# Designing a nanobody against plant eIF3 subunit K

The target is subunit K of eukaryotic translation initiation factor 3, from a flowering plant. All structures and outcomes here are computed predictions, not measurements.

Target: MGREREPQKPQQQQPPQQQQQQVSYTVDQLVAINPYNPDILSELENNVNEQVSSQTYSLDANLCLLRFYQFEPERMSTQIVARILVKALMAMPAPDFGLCLFLIPERVQMEEQFKTLIVLSHYLEVCLCLCNFSCSNVWSERSFTYLFHLQTGRFRQFWDEAAKSRHIVEAVPGFEQAIQSYAIHLLSLTYQKVPRSVLAEAINVEGLSLDKFLEHLVANSGWILEKGHGKGQLIVLPRKEFNHPELKKNTADGIPLEHITRIFPILG

Starting nanobody: QVQLQESGGGLVQAGGSLRLSCAASGNTLSDYRVGWYRQAPGKEREFVAAIYWYDIANYADSVKGRFTISRDNAKNTVYLQMNSLKPEDTAVYYCASSRYSYWGQGTQVTVSS

Residues are numbered sequentially along each chain, without an antibody numbering scheme. The binder's CDR2 loop, including Tyr52, Trp53, Tyr54 and Ile56, lies along the target helix bearing Gln177, Ser181, Ile184, His185 and Ser188. Its framework residues Tyr37 and Phe47 meet the target's Ser54 to Thr56, and CDR3 Arg99 forms a salt bridge with target Asp96.

Each design alters the best one so far, called the working design, and is compared with it.

## Design 1: Arg99Pro

What is the expected affinity change for Arg99Pro in CDR3?

Prediction: A large decrease. No reliable bound structure emerges. Proline cannot form the salt bridge with target Asp96 and also restricts the backbone, either of which may be responsible.

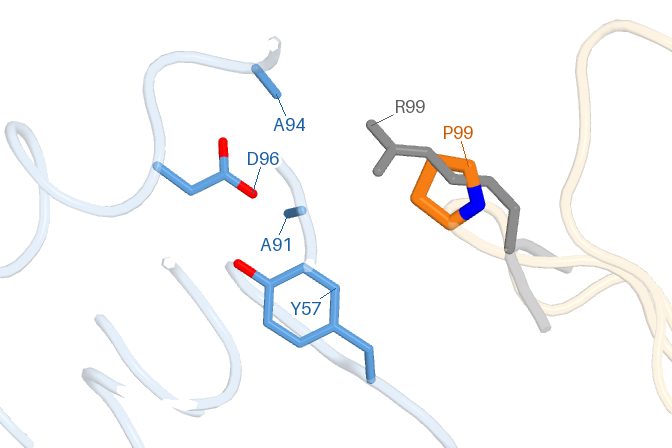
Arg99Pro near target Tyr57, Ala91, Ala94 and Asp96, with the old side chain gray, the new one orange and target residues blue. Each close-up shows one of several predicted models, with close polar atoms joined by dashes; the text follows the consensus of the predictions, so the two can differ.

## Design 2: Tyr54Arg

With Tyr54Arg in CDR2, would the binder lose grip?

Prediction: Yes, its grip would loosen greatly. Tyrosine rests against target Ile184, Pro238 and Phe242 and hydrogen-bonds to His185 and Ser188. Arginine yields no convincing pose, suggesting that a flexible, charged chain cannot replace this ring and hydroxyl.

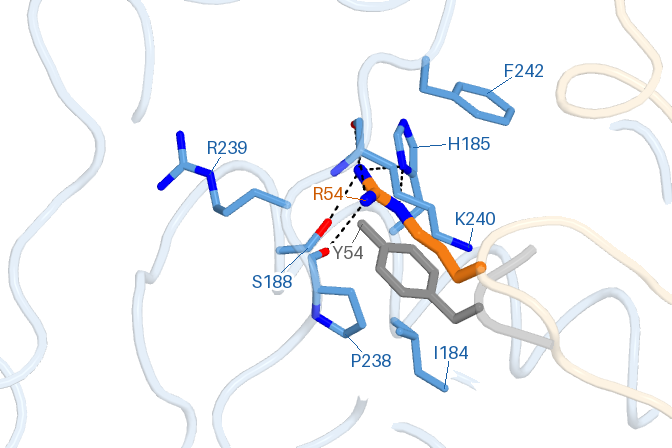
Tyr54Arg with target Ile184, His185, Ser188, Pro238 and Phe242.

## Design 3: Ser98Asp

Does Ser98Asp in CDR3 push affinity up or down?

Prediction: Up. Serine has no consistent target contact, and aspartate only grazes target Tyr57. However, the binder shifts, and its Arg33 gains a hydrogen bond to the target's Met92 backbone, so the benefit may be indirect. This becomes the working design.

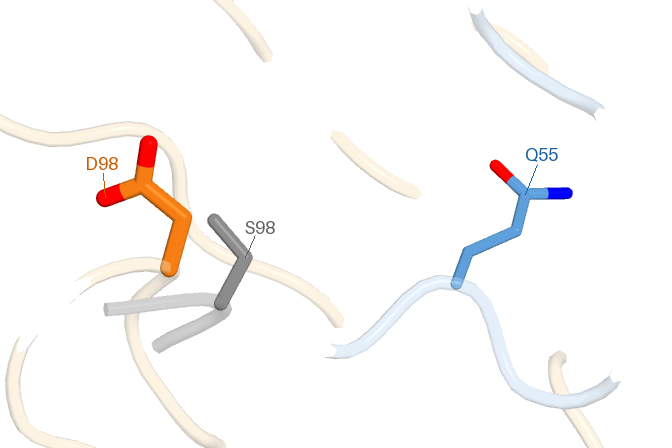
Ser98Asp with target Gln55.

## Design 4: Ser101Trp

Weaker or stronger: the binder with Ser101Trp in CDR3?

Prediction: Much weaker. Serine brushes target Tyr57, whereas tryptophan finds no lasting partner. Its bulk may be what moves the binder, which loses Arg33's bond to target Met92 and Trp53's packing against target Tyr182 and His244.

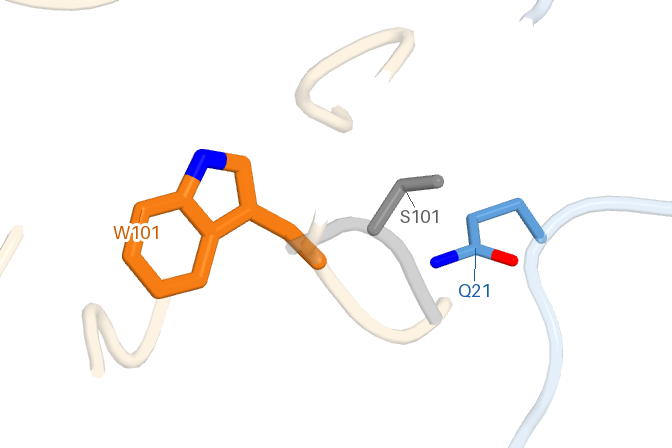
Ser101Trp with target Gln21, the old binder laid onto the new pose.

## Design 5: Ile56Leu

Is Ile56Leu in CDR2 an improvement or a regression in binding?

Prediction: A regression. Both side chains touch target Ser181, Ile184 and Phe213, but leucine trades Gln177 for Gln180, and binder Trp53 slips off target His244. Since the two are equal in size, branching seems to matter here.

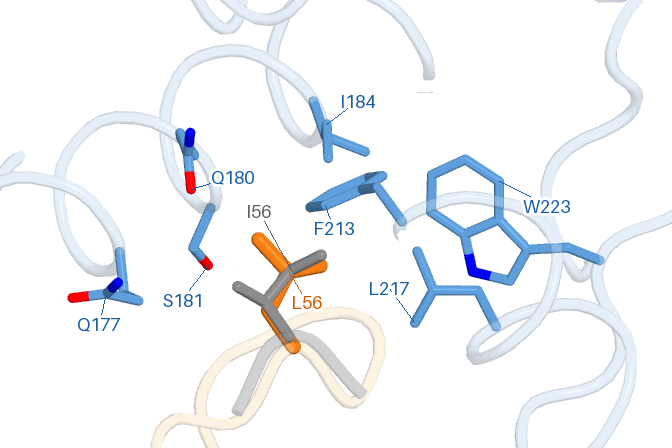
Ile56Leu with target Gln177, Gln180, Ser181, Ile184 and Phe213.

## Design 6: Trp53Ile

Is the effect of Trp53Ile in CDR2 on affinity positive, negative or null?

Prediction: Positive. Tryptophan packs widely, including against target Pro93, Tyr182, His185 and Phe242. Isoleucine gives this up and makes a backbone hydrogen bond to target Lys240. Binder Tyr52 now reaches target Ser181, although Arg33 and Tyr54 lose hydrogen bonds. The contacts alone do not explain the gain; perhaps a smaller residue lets the loop sit better. The change is kept alongside Ser98Asp.

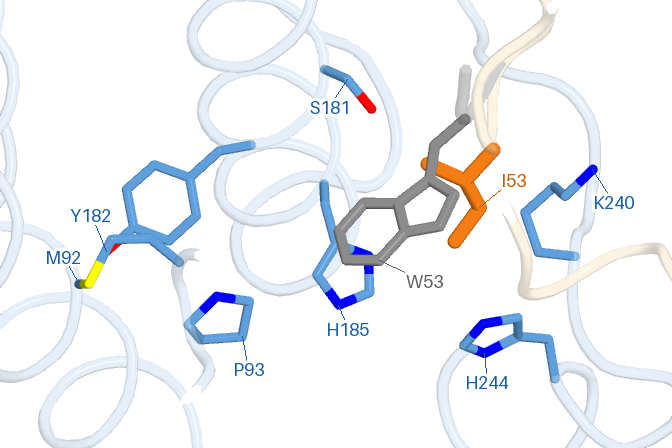
Trp53Ile with target Pro93, Tyr182, His185, Lys240 and His244.

## Design 7: Arg33His

How is affinity expected to respond to Arg33His in CDR1?

Prediction: With a large decrease. In the working design, arginine hydrogen-bonds to the target's Gln55 backbone. Histidine, shorter and mostly uncharged, loses that bond and merely skims target Ser181 in an altered pose.

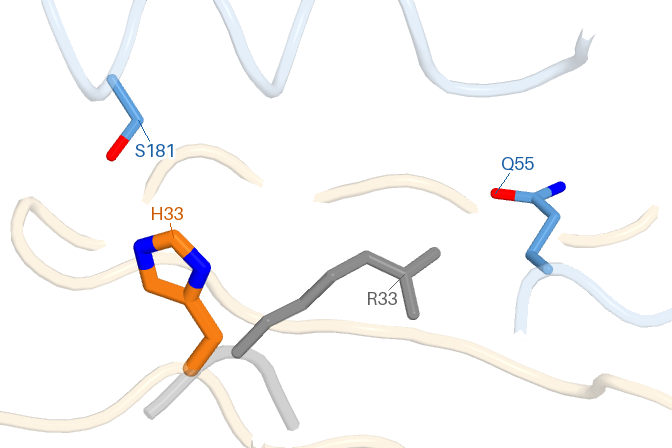
Arg33His with target Gln55 and Ser181.

## Design 8: Tyr54Lys

Would Tyr54Lys cost the binder some grip?

Prediction: Yes, its grip would loosen. Lysine touches target Ile184 and His185 but lacks tyrosine's hydrogen bonds to Ser188 and Trp223 and its packing against Leu237 and Pro238. As with arginine, a positive chain appears a poor substitute for the ring.

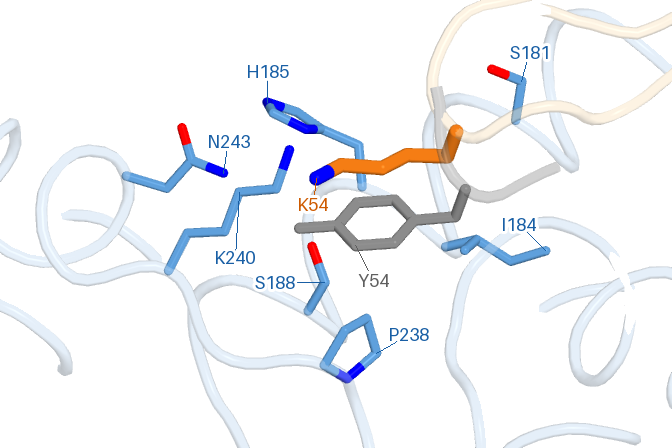
Tyr54Lys with target Ile184, His185, Ser188 and Pro238.

## Design 9: Arg33Leu

Which way does Arg33Leu move affinity?

Prediction: Down. Leucine's side chain cannot hydrogen-bond to the target's Gln55 backbone and settles on no other partner. Together with the histidine result, this suggests the position needs both reach and polarity.

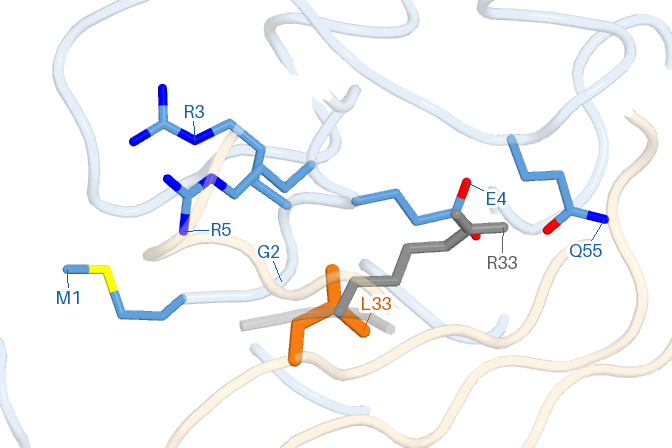
Arg33Leu with target Met1 to Arg5 and Gln55.

## Design 10: Ile56Tyr

Does the binder with Ile56Tyr hold more weakly or more strongly?

Prediction: Far more weakly. Isoleucine nestles against target Gln177, Ile184 and Phe213, while tyrosine gives no dependable pose. A large ring with a polar tip probably fits this mostly hydrophobic patch badly.

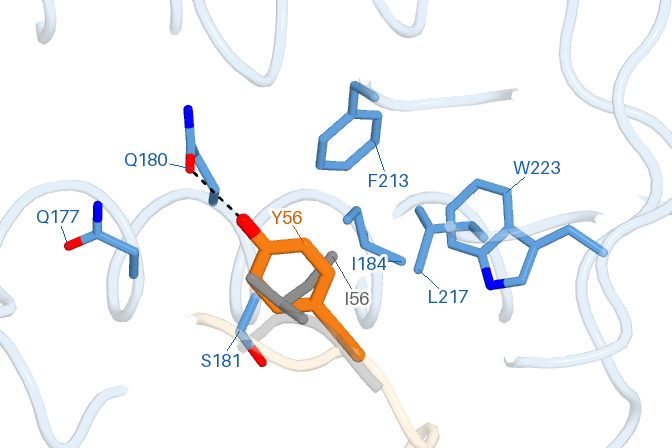
Ile56Tyr with target Gln177, Ile184 and Phe213.

## Design 11: Tyr52Ser

In binding terms, is Tyr52Ser in CDR2 a step forward or back?

Prediction: A step back. Tyrosine covers target Gln177, Ala178 and Ser181; serine offers just a hydrogen bond to Ser181. Binder Tyr54 regains its bond to target His185 but loses its bond to Trp223 and its contact with Pro238. The ring's broad packing seems worth more than the new bonds.

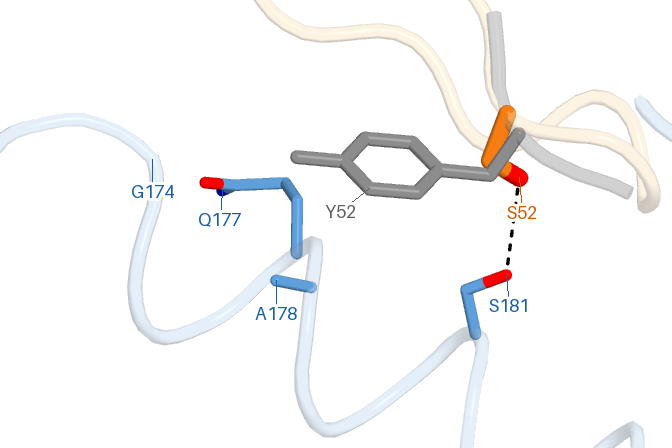
Tyr52Ser with target Gln177, Ala178 and Ser181.

## Design 12: Ile56Phe and Asn58Thr

What effect do Ile56Phe and Asn58Thr, both in CDR2, have on affinity?

Prediction: A negative one. Threonine preserves asparagine's contacts with target Gln55 and Gln177, and phenylalanine extends to Gln180, Ser181 and Ile203. But the binder moves, parting its Tyr52 from target Ser181 and its Tyr54 from Ser188. A shape mismatch at position 56 would fit the earlier results, though neither change is tested alone.

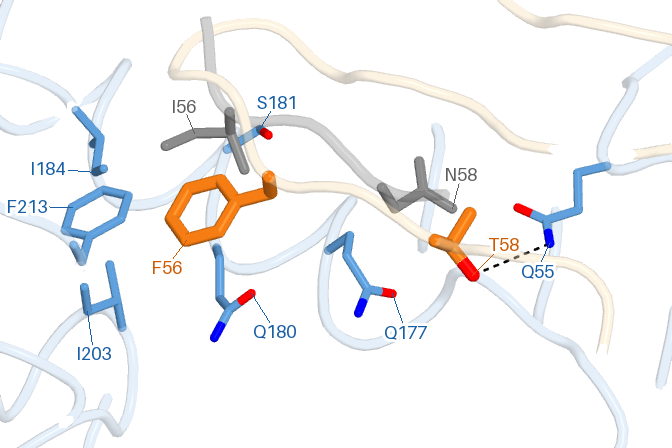
Ile56Phe and Asn58Thr with target Gln55, Gln177, Ile184, Ile203 and Phe213.

## Design 13: Ile53Pro and Asp55Gly

What affinity change is expected from Ile53Pro with Asp55Gly in CDR2?

Prediction: An increase. The backbone bond from position 53 to target Lys240 disappears, as does aspartate's bond to Ser221. Proline only lightly touches target Ser181, and glycine Leu217 and Ser221. Between them, however, Tyr54 recovers its hydrogen bond to target His185. Proline's rigidity and glycine's freedom may shape a turn that presents the tyrosine better, but their contributions cannot be separated. Both join the working design.

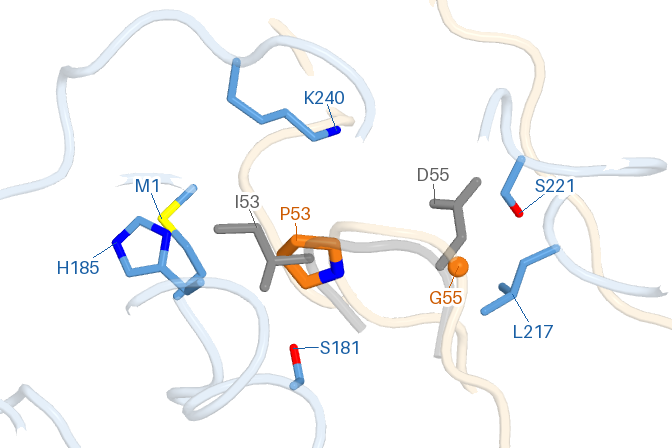
Ile53Pro and Asp55Gly with target Ser181, His185, Leu217, Ser221 and Lys240.

## Design 14: Tyr100Phe and Tyr102Arg

Would Tyr100Phe with Tyr102Arg in CDR3 loosen the binder's grip?

Prediction: No, it stays about the same. Neither residue at position 100 engages the target steadily. Arginine drops Tyr102's packing against target Gln8 and Lys9, while binder Ile56 picks up target Gln180. The lost contacts may be minor, or offset. The working design is unchanged.

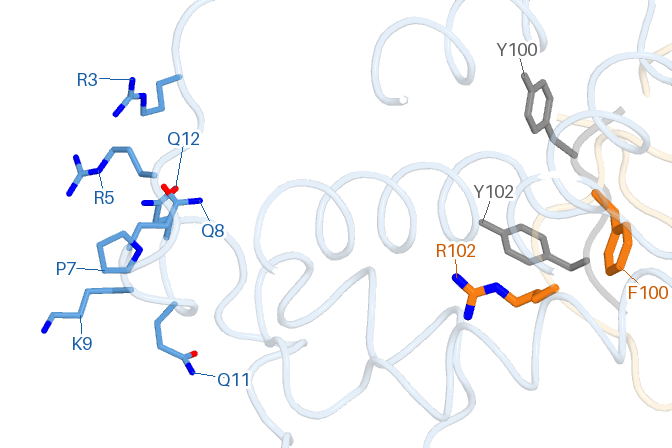
Tyr100Phe and Tyr102Arg with target Pro7, Gln8 and Lys9.

## Design 15: Asp31Asn

Does Asp31Asn in CDR1 raise or lower affinity?

Prediction: Neither, it seems. Aspartate sits at the fringe of target Lys240 and Glu241, and neutral asparagine leans on Phe242 instead. The charge appears to matter little, and the change is not kept.

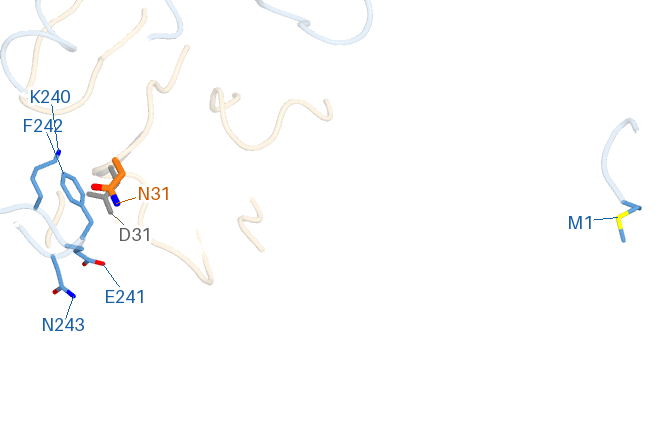
Asp31Asn with target Lys240, Glu241 and Phe242.

## Design 16: Arg33Tyr and Tyr102Phe

Weaker or stronger: the binder with Arg33Tyr and Tyr102Phe?

Prediction: Weaker. In the working design, Arg33 now forms a salt bridge with target Glu4. Tyrosine replaces it with a hydrogen bond to the target's Gln55 backbone. Phe102 retains only a glancing contact with target Gln8 and none with Lys9. The lost salt bridge is a plausible cause, but the paired changes leave this uncertain.

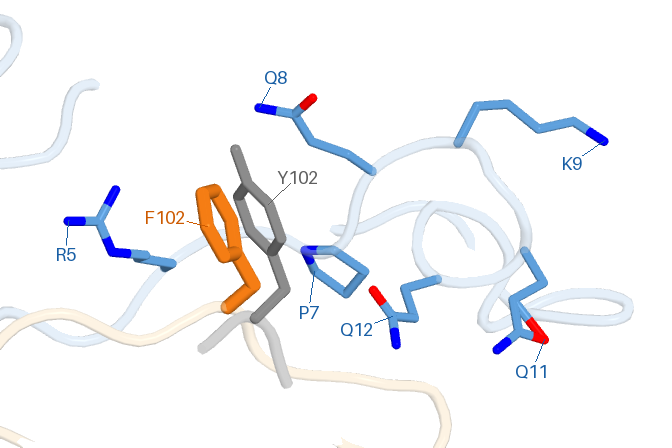
Tyr102Phe with target Pro7, Gln8 and Lys9.

## The final design

Design 13 is the best overall. It carries Trp53Pro, Asp55Gly and Ser98Asp relative to the start and is predicted to bind far better, with a confidently modelled interface.

Final nanobody: QVQLQESGGGLVQAGGSLRLSCAASGNTLSDYRVGWYRQAPGKEREFVAAIYPYGIANYADSVKGRFTISRDNAKNTVYLQMNSLKPEDTAVYYCASDRYSYWGQGTQVTVSS

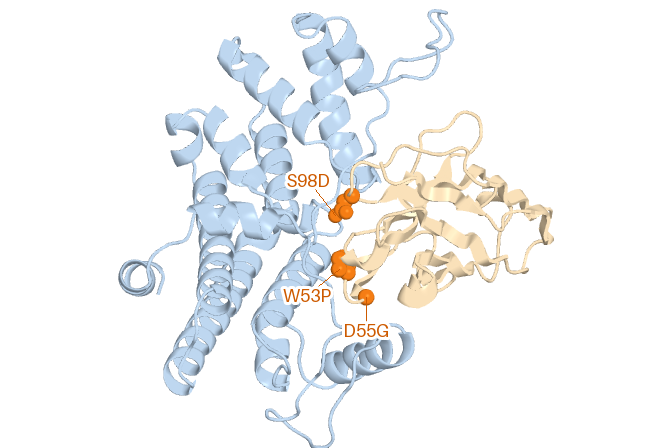
The final complex, with the target pale blue, the binder pale orange and side chains that differ from the start as orange spheres.

## What this target wants

The predictions favor a binder anchored by CDR2. Tyr54 supplies a ring to pack against target Ile184 and Pro238, plus hydrogen bonds to His185, Ser188 and Trp223. Position 52 suits an aromatic ring over target Gln177, Ala178 and Ser181, and position 56 suits isoleucine's compact, branched shape against Ile184 and Phe213. Positions 53 and 55 do best as proline and glycine together, despite hardly touching the target.

Outside CDR2, the predictions favor long, positively charged Arg33, finally paired with target Glu4, and aspartate at position 98, beside target Arg3 and Glu4. Framework Tyr37 and Phe47 add contacts with target Ser54 to Thr56 but are never varied. Positions 31, 100 and 102 look more tolerant.

The models argue against positive side chains at 54, serine at 52, leucine or aromatic rings at 56, histidine or leucine at 33, proline at 99 and tryptophan at 101. Extra contacts at one position need not improve predicted binding, so judge each change by how the whole interface settles.